The target is a bacterial XRE family transcriptional regulator.

Target sequence: MYPTPMTFDVARAGRALAQVSARTLATAAGLEKEQLRRFEKGLADLRVDERLRLEKALLKYGVGLVPEDEFGGAGVRRIFSAEKSRRIKAMENEGGPAYEDDI

Starting minibinder: SKEQDRRLARIRKGDKQAEKEADKVIKGYERQIRRMERELARLRSQPKTKKNKRQISNLEFDLRVVRFDKIAFFYLKLQAIAN

Backbone model:
Amino acid sequence: MYPTPMTFDVARAGRALAQVSARTLATAAGLEKEQLRRFEKGLADLRVDERLRLEKALLKYGVGLVPEDEFGGAGVRRIFSAEKSRRIKAMENEGGPAYEDDI
Amino acid sequence: SKEQDRRLARIRKGDKQAEKEADKVIKGYERQIRRMERELARLRSQPKTKKNKRQISNLEFDLRVVRFDKIAFFYLKLQAIAN
């Protein structure tokens, strides 16, 4: 089964659920922060390899994709408890959004 | 990785040796997954102490990441061939 590259809106929801800044997630995915921000807004595309790296980064922050099925479209879900997700975020030594991450 | 990116670029150009190299990478992921699955089965057969539960949880997560890596690379290989 092949991975389905994540769409921009699912990616935006995923970062919100992961509770990490755009800078943090972009760094983890090997992307530029502005590249990620434009993708999340639907203003620019990412290559398939870049979308897969972003998906892996979200997975490492405890957010996995939920594939489309006959009853609903694609989405995201937490794969860890909310408590563990907060601990992973805190281990990055970042407080709340460092700069302009307001989503 | 940059090494994988270079290999994928060679595959886009029809380089059959690069395809073989990619297949070996995928087989490497498969071997790693099988080793991790066996270790997980071993841990699951042990008494459920706090340490054991933590080891299982960590291995389950690591296995999810490695499985993702295999599938993602396989997809990128197929895309490169079709290009």
């Amino acid at each position: 089964m092949y991975p389905t590259p994540m769409t921009f809106d699912v990616a935006r929801a995923g970062r919100a659920l992961a509770q990490v800044s755009a800078r943090t997630l972009a760094t983890a995915a090997g992307l530029e922060k502005e590249q990620l921000r434009r993708f999340e807004k639907g203003l620019a595309d990412l290559r398939v390899d870049e979308r897969l790296r972003l998906e892996k980064a979200l997975l490492k922050y405890g957010v996995g994709l939920v594939p489309e099925d006959e009853f609903g479209g694609a989405g995201v879900r937490r794969i860890f408890s909310a408590e563990k997700s907060r601990r992973i975020k805190a281990m990055e030594n970042e407080g709340g959004p460092a700069y302009e991450d307001d989503i | 990785s940059k090494e994988q990116d270079r290999r994928l670029a060679r595959i886009r150009k029809g380089d059959k040796q690069a395809e073989k190299e990619a297949d070996k990478v995928i087989k490497g992921y498969e071997r790693q997954i099988r080793r991790m699955e066996r270790e997980l089965a071993r841990l699951r057969s042990q008494p459920k102490t706090k340490k054991n539960k933590r080891q299982i949880s960590n291995l389950e997560f690591d296995l999810r990441v490695v499985r993702f890596d295999k599938i993602a690379f396989f997809y990128l290989k197929l895309q490169a061939i079709a290009n």

Every structure and binding outcome here comes from computation rather than experiment.

## Round 1: N58D+Y75I

On the binder's third helix, Asn58 has no steady partner, while Tyr75 rests on target Tyr2, Pro3 and Val48. N58D+Y75I is predicted to render the binder much more potent, and this variant becomes the template for further replacements. Asp58 forms a salt bridge with target Lys84, and Ile75 trades Val48 for Leu52. Either the charge pair or the shifted hydrophobic packing could be responsible.

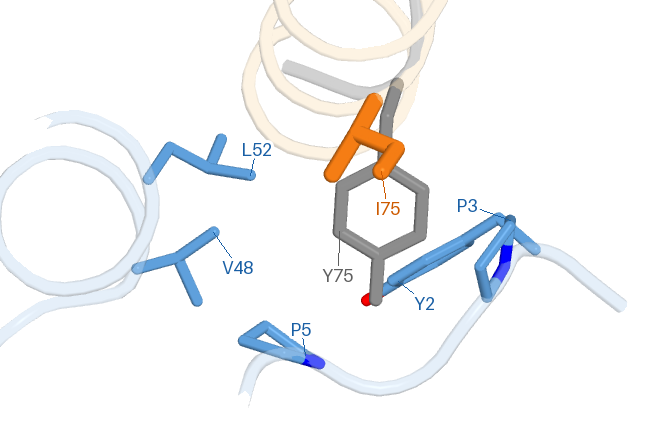
Y75I near target Tyr2, Pro3, Val48 and Leu52, with the old side chain gray, the new one orange and target residues blue. In every panel, a dashed line is a polar contact in that particular model; the description keeps to bonds found in a majority of the models.

## Round 2: F68L+L78I

Binder Phe68 lies across Leu52, Glu55, Lys56 and Leu59 of a target helix, and Leu78 touches target Tyr2. Following F68L+L78I, predicted binding is sharply reduced. No reliable pose emerges, but leucine may be too small to cover the ring's footprint.

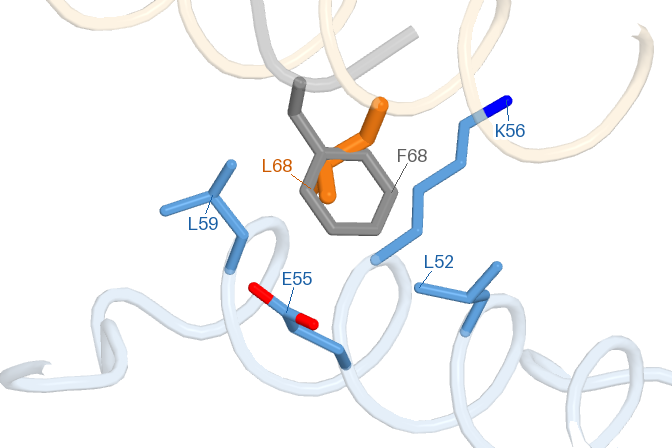
F68L beside target Leu52, Glu55, Lys56 and Leu59.

## Round 3: A41E+D62E+L76Y

Binder Ala41, on the second helix, and Asp62 lack steady contacts, while Leu76 meets target Asp49 and Leu52. With these replacements, the modelled hold loosens greatly. The binder's placement becomes uncertain, perhaps because tyrosine crowds the leucine's site.

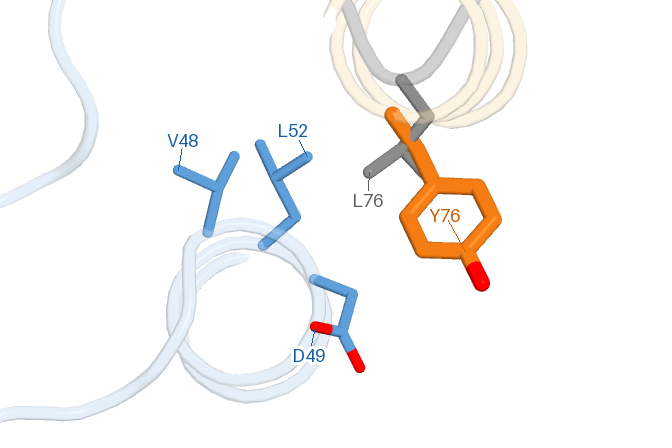
L76Y laid onto the template's pose, near target Val48, Asp49 and Leu52.

## Round 4: R64Q+A72N

Binder Arg64 leans on target Leu59 and Ile79, and Ala72 on target Leu52. Computed engagement falls far below the template's, with no trustworthy pose. Glutamine may lack arginine's reach, and asparagine would bring a polar group against a hydrophobic one.

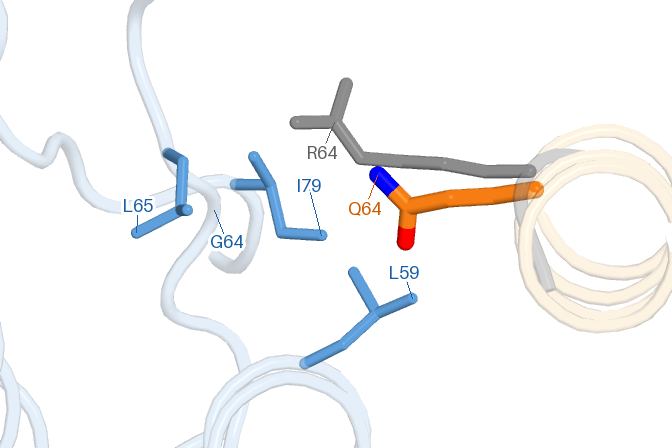
R64Q laid onto the template's pose, near target Leu59 and Ile79.

## Round 5: D62E+I75Y

Binder Asp62 has no regular partner, while Ile75 contacts target Tyr2, Pro3 and Leu52. D62E+I75Y renders the binder much less potent in the prediction. Tyr75 returns to Val48 at the expense of Leu52, and binder Asp69 gains packing against target Lys56. Together with round 1, this suggests a preference for isoleucine, though neither round isolates it.

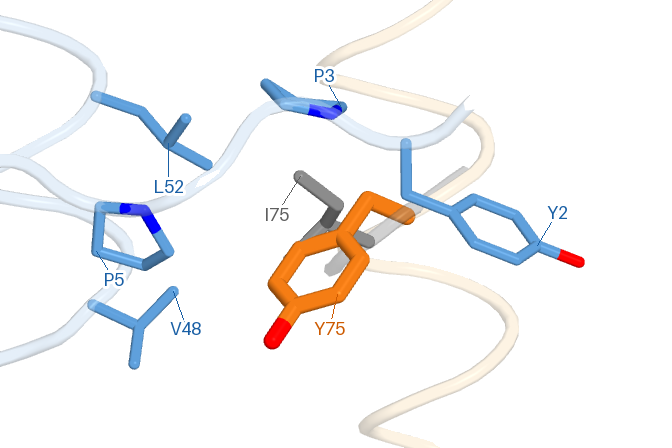
I75Y among target Tyr2, Pro3, Val48 and Leu52.

## Round 6: Q4E+Q79E

Binder Gln4, on the first helix, makes no steady contact, and Gln79 touches target Val48. Following Q4E+Q79E, predicted binding is essentially unaltered, so the template stays. Neither glutamate settles against the target, suggesting that the glutamine's contact contributes little.

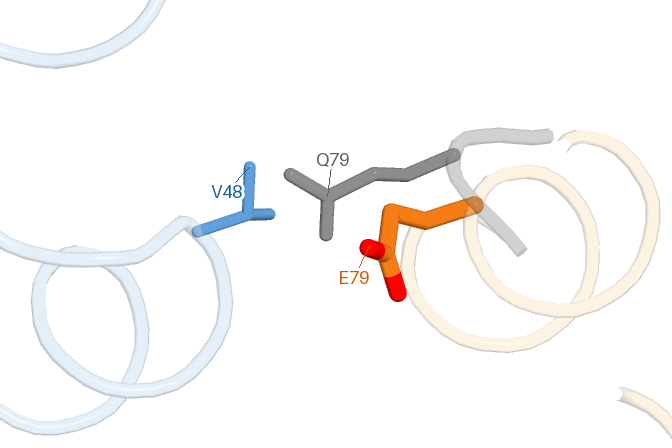
Q79E beside target Val48.

## Round 7: F68D+A72S+L78V

In the binder, Phe68 and Ala72 share target Leu52, while Leu78 meets target Tyr2. With all three replaced, the predicted hold loosens markedly. The pose is unresolved, but putting a carboxylate between two target leucines is probably costly.

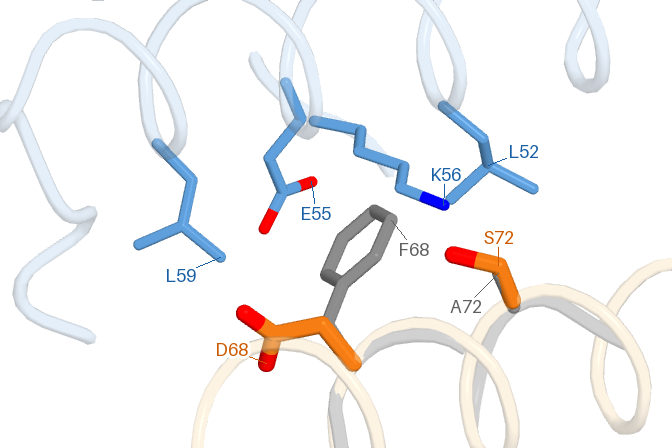
F68D+A72S laid onto the template's pose, near target Leu52, Glu55, Lys56 and Leu59.

## Round 8: D58E+I75L

Binder Asp58 pairs with target Lys84, and Ile75 spans target Tyr2, Pro3 and Leu52. Modelled engagement is reduced relative to the template. Glu58 sits near the like-charged target Glu100, Leu75 keeps only Tyr2, and binder Leu78 loses that tyrosine. Repulsion and thinner packing may both contribute, conservative as the replacements look.

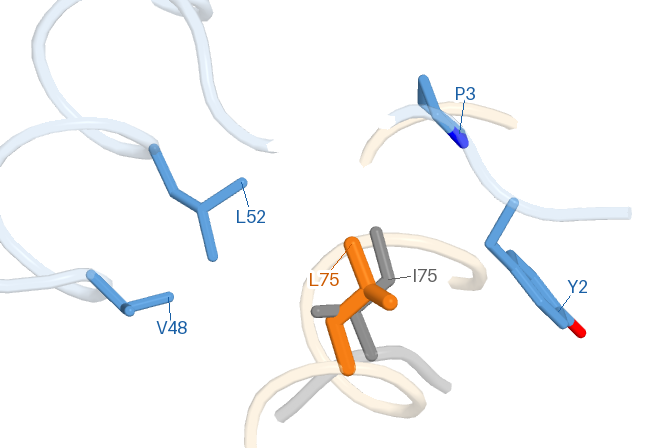
I75L among target Tyr2, Pro3, Val48 and Leu52.

## Round 9: L78N+Q79D

Near the binder's C-terminus, Leu78 touches target Tyr2 and Gln79 touches target Val48. L78N+Q79D is predicted to make the binder more potent, and both replacements enter the template. Asn78 only grazes Tyr2, which binder Phe74 now contacts, while Asp79 keeps Val48. A hydrophobic side chain at 78 seems dispensable, though the source of the gain is unclear.

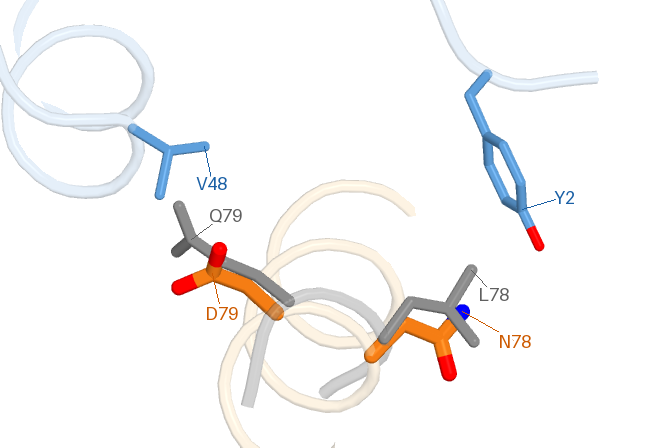
L78N+Q79D beside target Tyr2 and Val48.

## Round 10: K27A+I71D+F74I

Binder Lys27, on the second helix, has no steady partner, while Ile71 and Phe74 touch target Pro3 and Tyr2, respectively. Following these replacements, computed binding is enhanced, and all three are carried forward. None of the new side chains consistently touches the target, so the contacts do not explain the improvement.

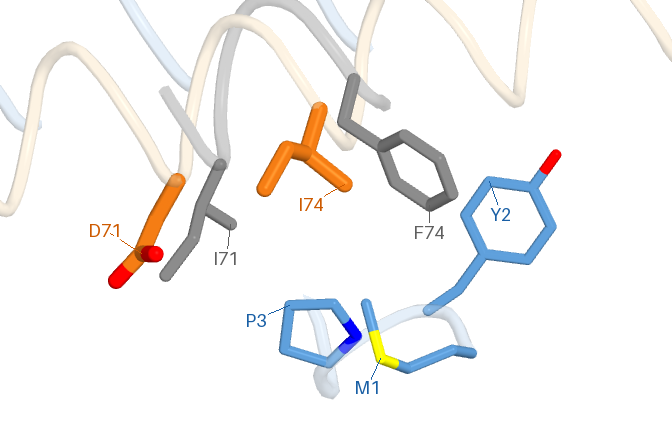
I71D+F74I near target Met1, Tyr2 and Pro3.

## Round 11: R64K+I75V+L76H

Binder Arg64 contacts target Leu59 and Ile79, Ile75 now meets target Pro3 and Leu52, and Leu76 shares Leu52. With these replacements, the expected hold weakens greatly, leaving no dependable pose. Shorter side chains at 64 and 75 and a more polar one at 76 could each erode packing.

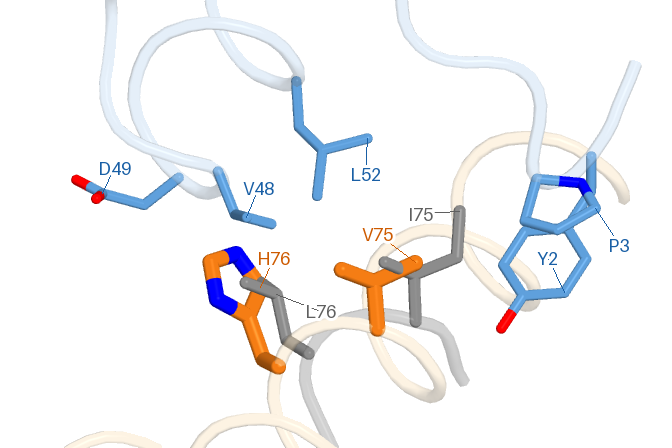
I75V+L76H near target Pro3, Asp49 and Leu52.

## Round 12: F61I+F68V+L76F

Binder Phe61 nestles against target Leu59, Ile79 and Phe80, while binder Phe68 and Leu76 both reach target Leu52. Predicted engagement drops far below the template's. The binder cannot be placed confidently, and I suspect that small branched side chains cannot stand in for the two rings.

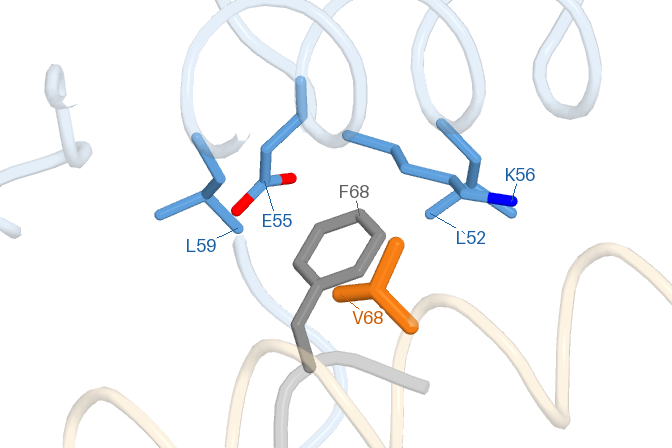
F68V beside target Leu52, Glu55, Lys56 and Leu59.

## Round 13: F61H+R64Q+F68D

Binder Phe61, Arg64 and Phe68 converge on target Leu59. Replacing all three is predicted to render the binder far less potent. No convincing pose remains, plausibly because polar groups replace much of that leucine's nonpolar cover.

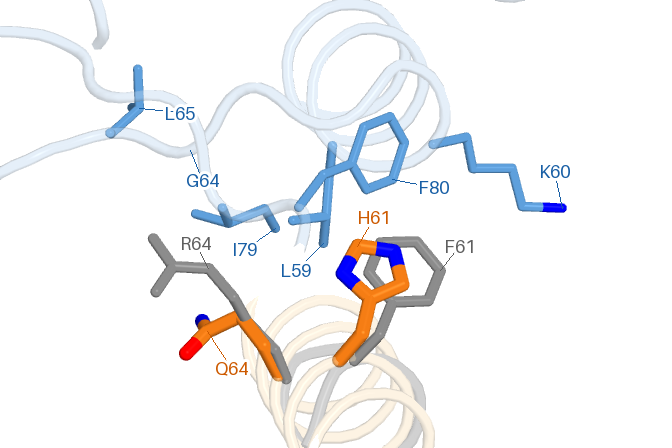
F61H+R64Q laid onto the template's pose, near target Leu59, Ile79 and Phe80.

## Round 14: V65P+L76E+N78I

Binder Val65 touches target Leu59, Leu76 meets target Asp49 and Leu52, and Asn78 brushes target Tyr2. Following these replacements, modelled binding is greatly reduced. The pose is uncertain, but proline could kink the third helix, and glutamate could repel Asp49.

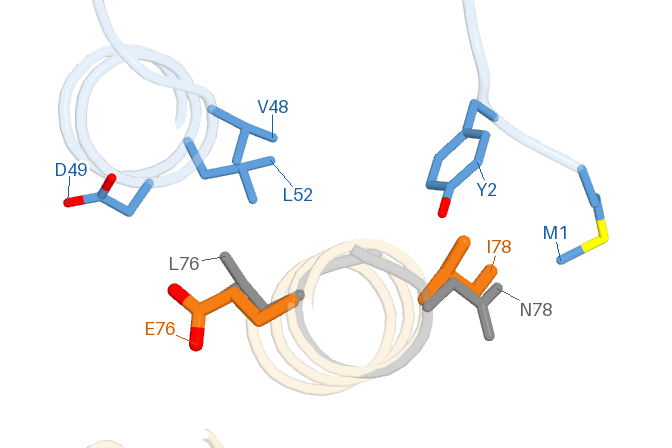
L76E+N78I laid onto the template's pose, near target Tyr2, Asp49 and Leu52.

## Round 15: F61L+R64Y

Binder Phe61 and Arg64 share target Leu59 and Ile79, with the ring also reaching target Phe80. With F61L+R64Y, the predicted hold loosens. Tyr64 keeps arginine's partners, but Leu61 only skims Ile79, and binder Ile75 loses target Pro3. The lost packing probably contributes.

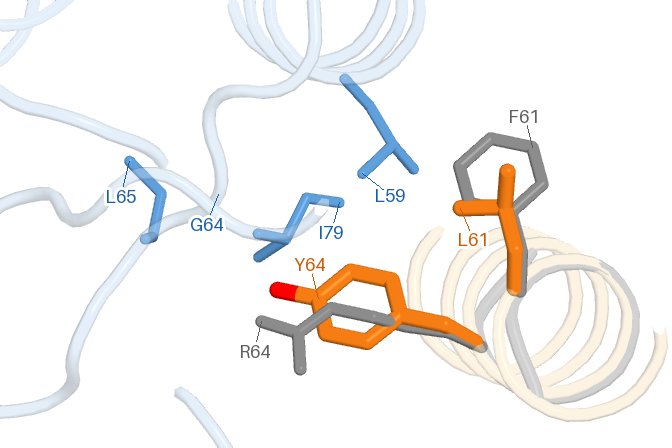
F61L+R64Y near target Leu59 and Ile79, with the old binder laid onto the new pose.

## Round 16: L76W+D79N

Binder Leu76 sits against target Asp49 and Leu52, and Asp79 against target Val48. Computed engagement is much reduced relative to the template, with no reliable placement. Tryptophan may be too bulky, as tyrosine and phenylalanine may be in rounds 3 and 12.

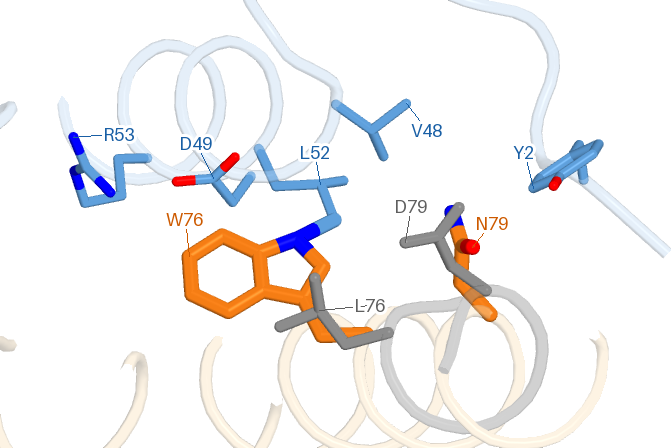
L76W+D79N near target Val48, Asp49 and Leu52.

## Round 17: F68S+I75F

Binder Phe68 covers the target helix from Leu52 to Leu59, and Ile75 bridges target Pro3 and Leu52. F68S+I75F is expected to make the binder much less potent. The geometry is unresolved, but serine would remove a broad packing surface, and a ring may fit poorly at 75.

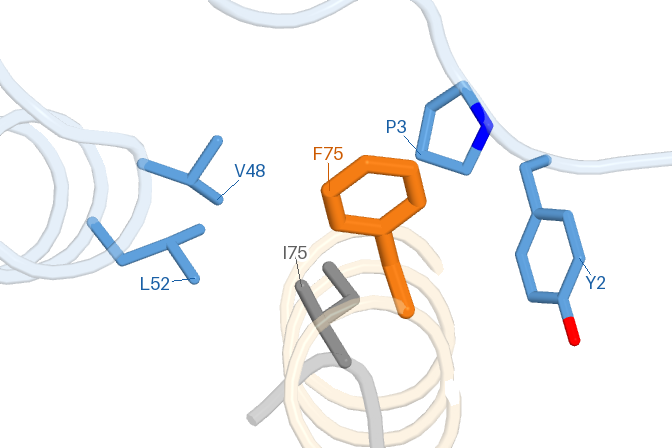
I75F among target Tyr2, Pro3, Val48 and Leu52.

## Round 18: R64T+I75D+N78I

Binder Arg64 reaches target Leu59 and Ile79, Ile75 contacts target Pro3 and Leu52, and Asn78 grazes target Tyr2. Following these replacements, predicted binding falls steeply. Thr64 keeps only Leu59, which binder Phe61 and Val65 both lose, and Asp75 makes only glancing contacts. Ile78 settles on Tyr2, apparently too little to compensate.

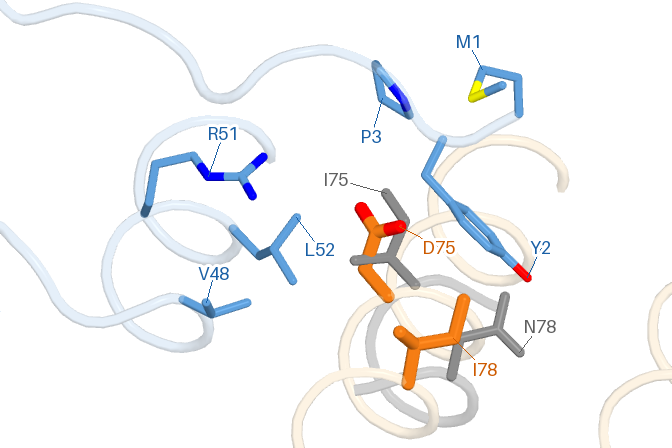
I75D+N78I near target Tyr2, Pro3 and Leu52.

## Round 19: R64Y+N78Q

Binder Arg64 again starts against target Leu59 and Ile79, with Asn78 just reaching target Tyr2. With R64Y+N78Q, the modelled hold loosens. Tyr64 retains both partners, while Gln78 has no steady contact. Tyrosine also accompanies the loss in round 15, so arginine may offer something these contacts do not reveal.

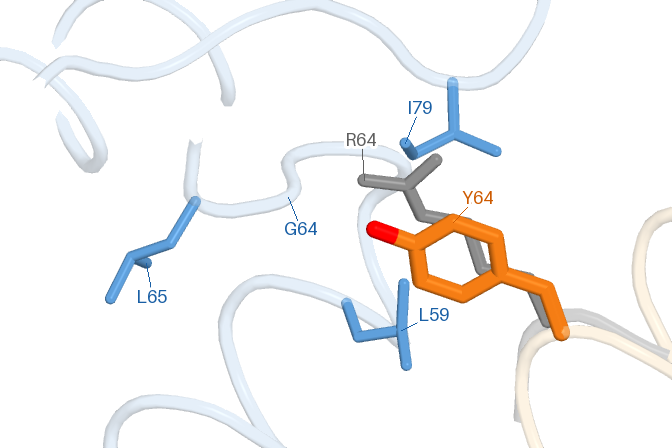
R64Y beside target Leu59, Gly64, Leu65 and Ile79.

## What the target wants

The best design is the template from round 10, predicted to bind far better than the start. It carries K27A+N58D+I71D+F74I+Y75I+L78N+Q79D.

Final sequence: SKEQDRRLARIRKGDKQAEKEADKVIAGYERQIRRMERELARLRSQPKTKKNKRQISDLEFDLRVVRFDKDAFIILKNDAIAN

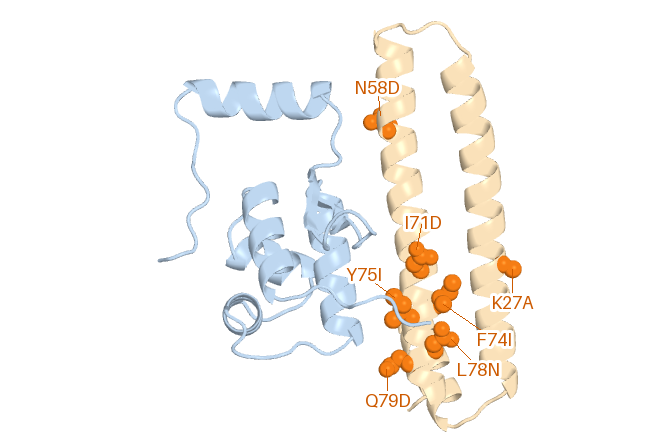
The final complex, with the target pale blue, the binder pale orange and side chains that differ from the start as orange spheres.

The predictions favor a largely hydrophobic stripe along the binder's third helix, covering target Leu52 and Leu59. That means phenylalanines at 61 and 68, a long arginine at 64, valine at 65, a small alanine at 72, isoleucine at 75 and leucine at 76. Alongside it, binder Asp69 and Arg54 form salt bridges with target Lys56 and Glu83, respectively, although Arg54 also lies near target Arg87. The bridge from binder Asp58 is not among the final contacts. Binder positions 71, 78 and 79 accept polar side chains, with Asp79 resting on target Val48.

The predictions disfavor variants that shrink either phenylalanine, replace Arg64, put a ring or an acid at 75 or 76, or bring proline into this helix. Since every round combines replacements, each of these preferences is an inference from the series as a whole.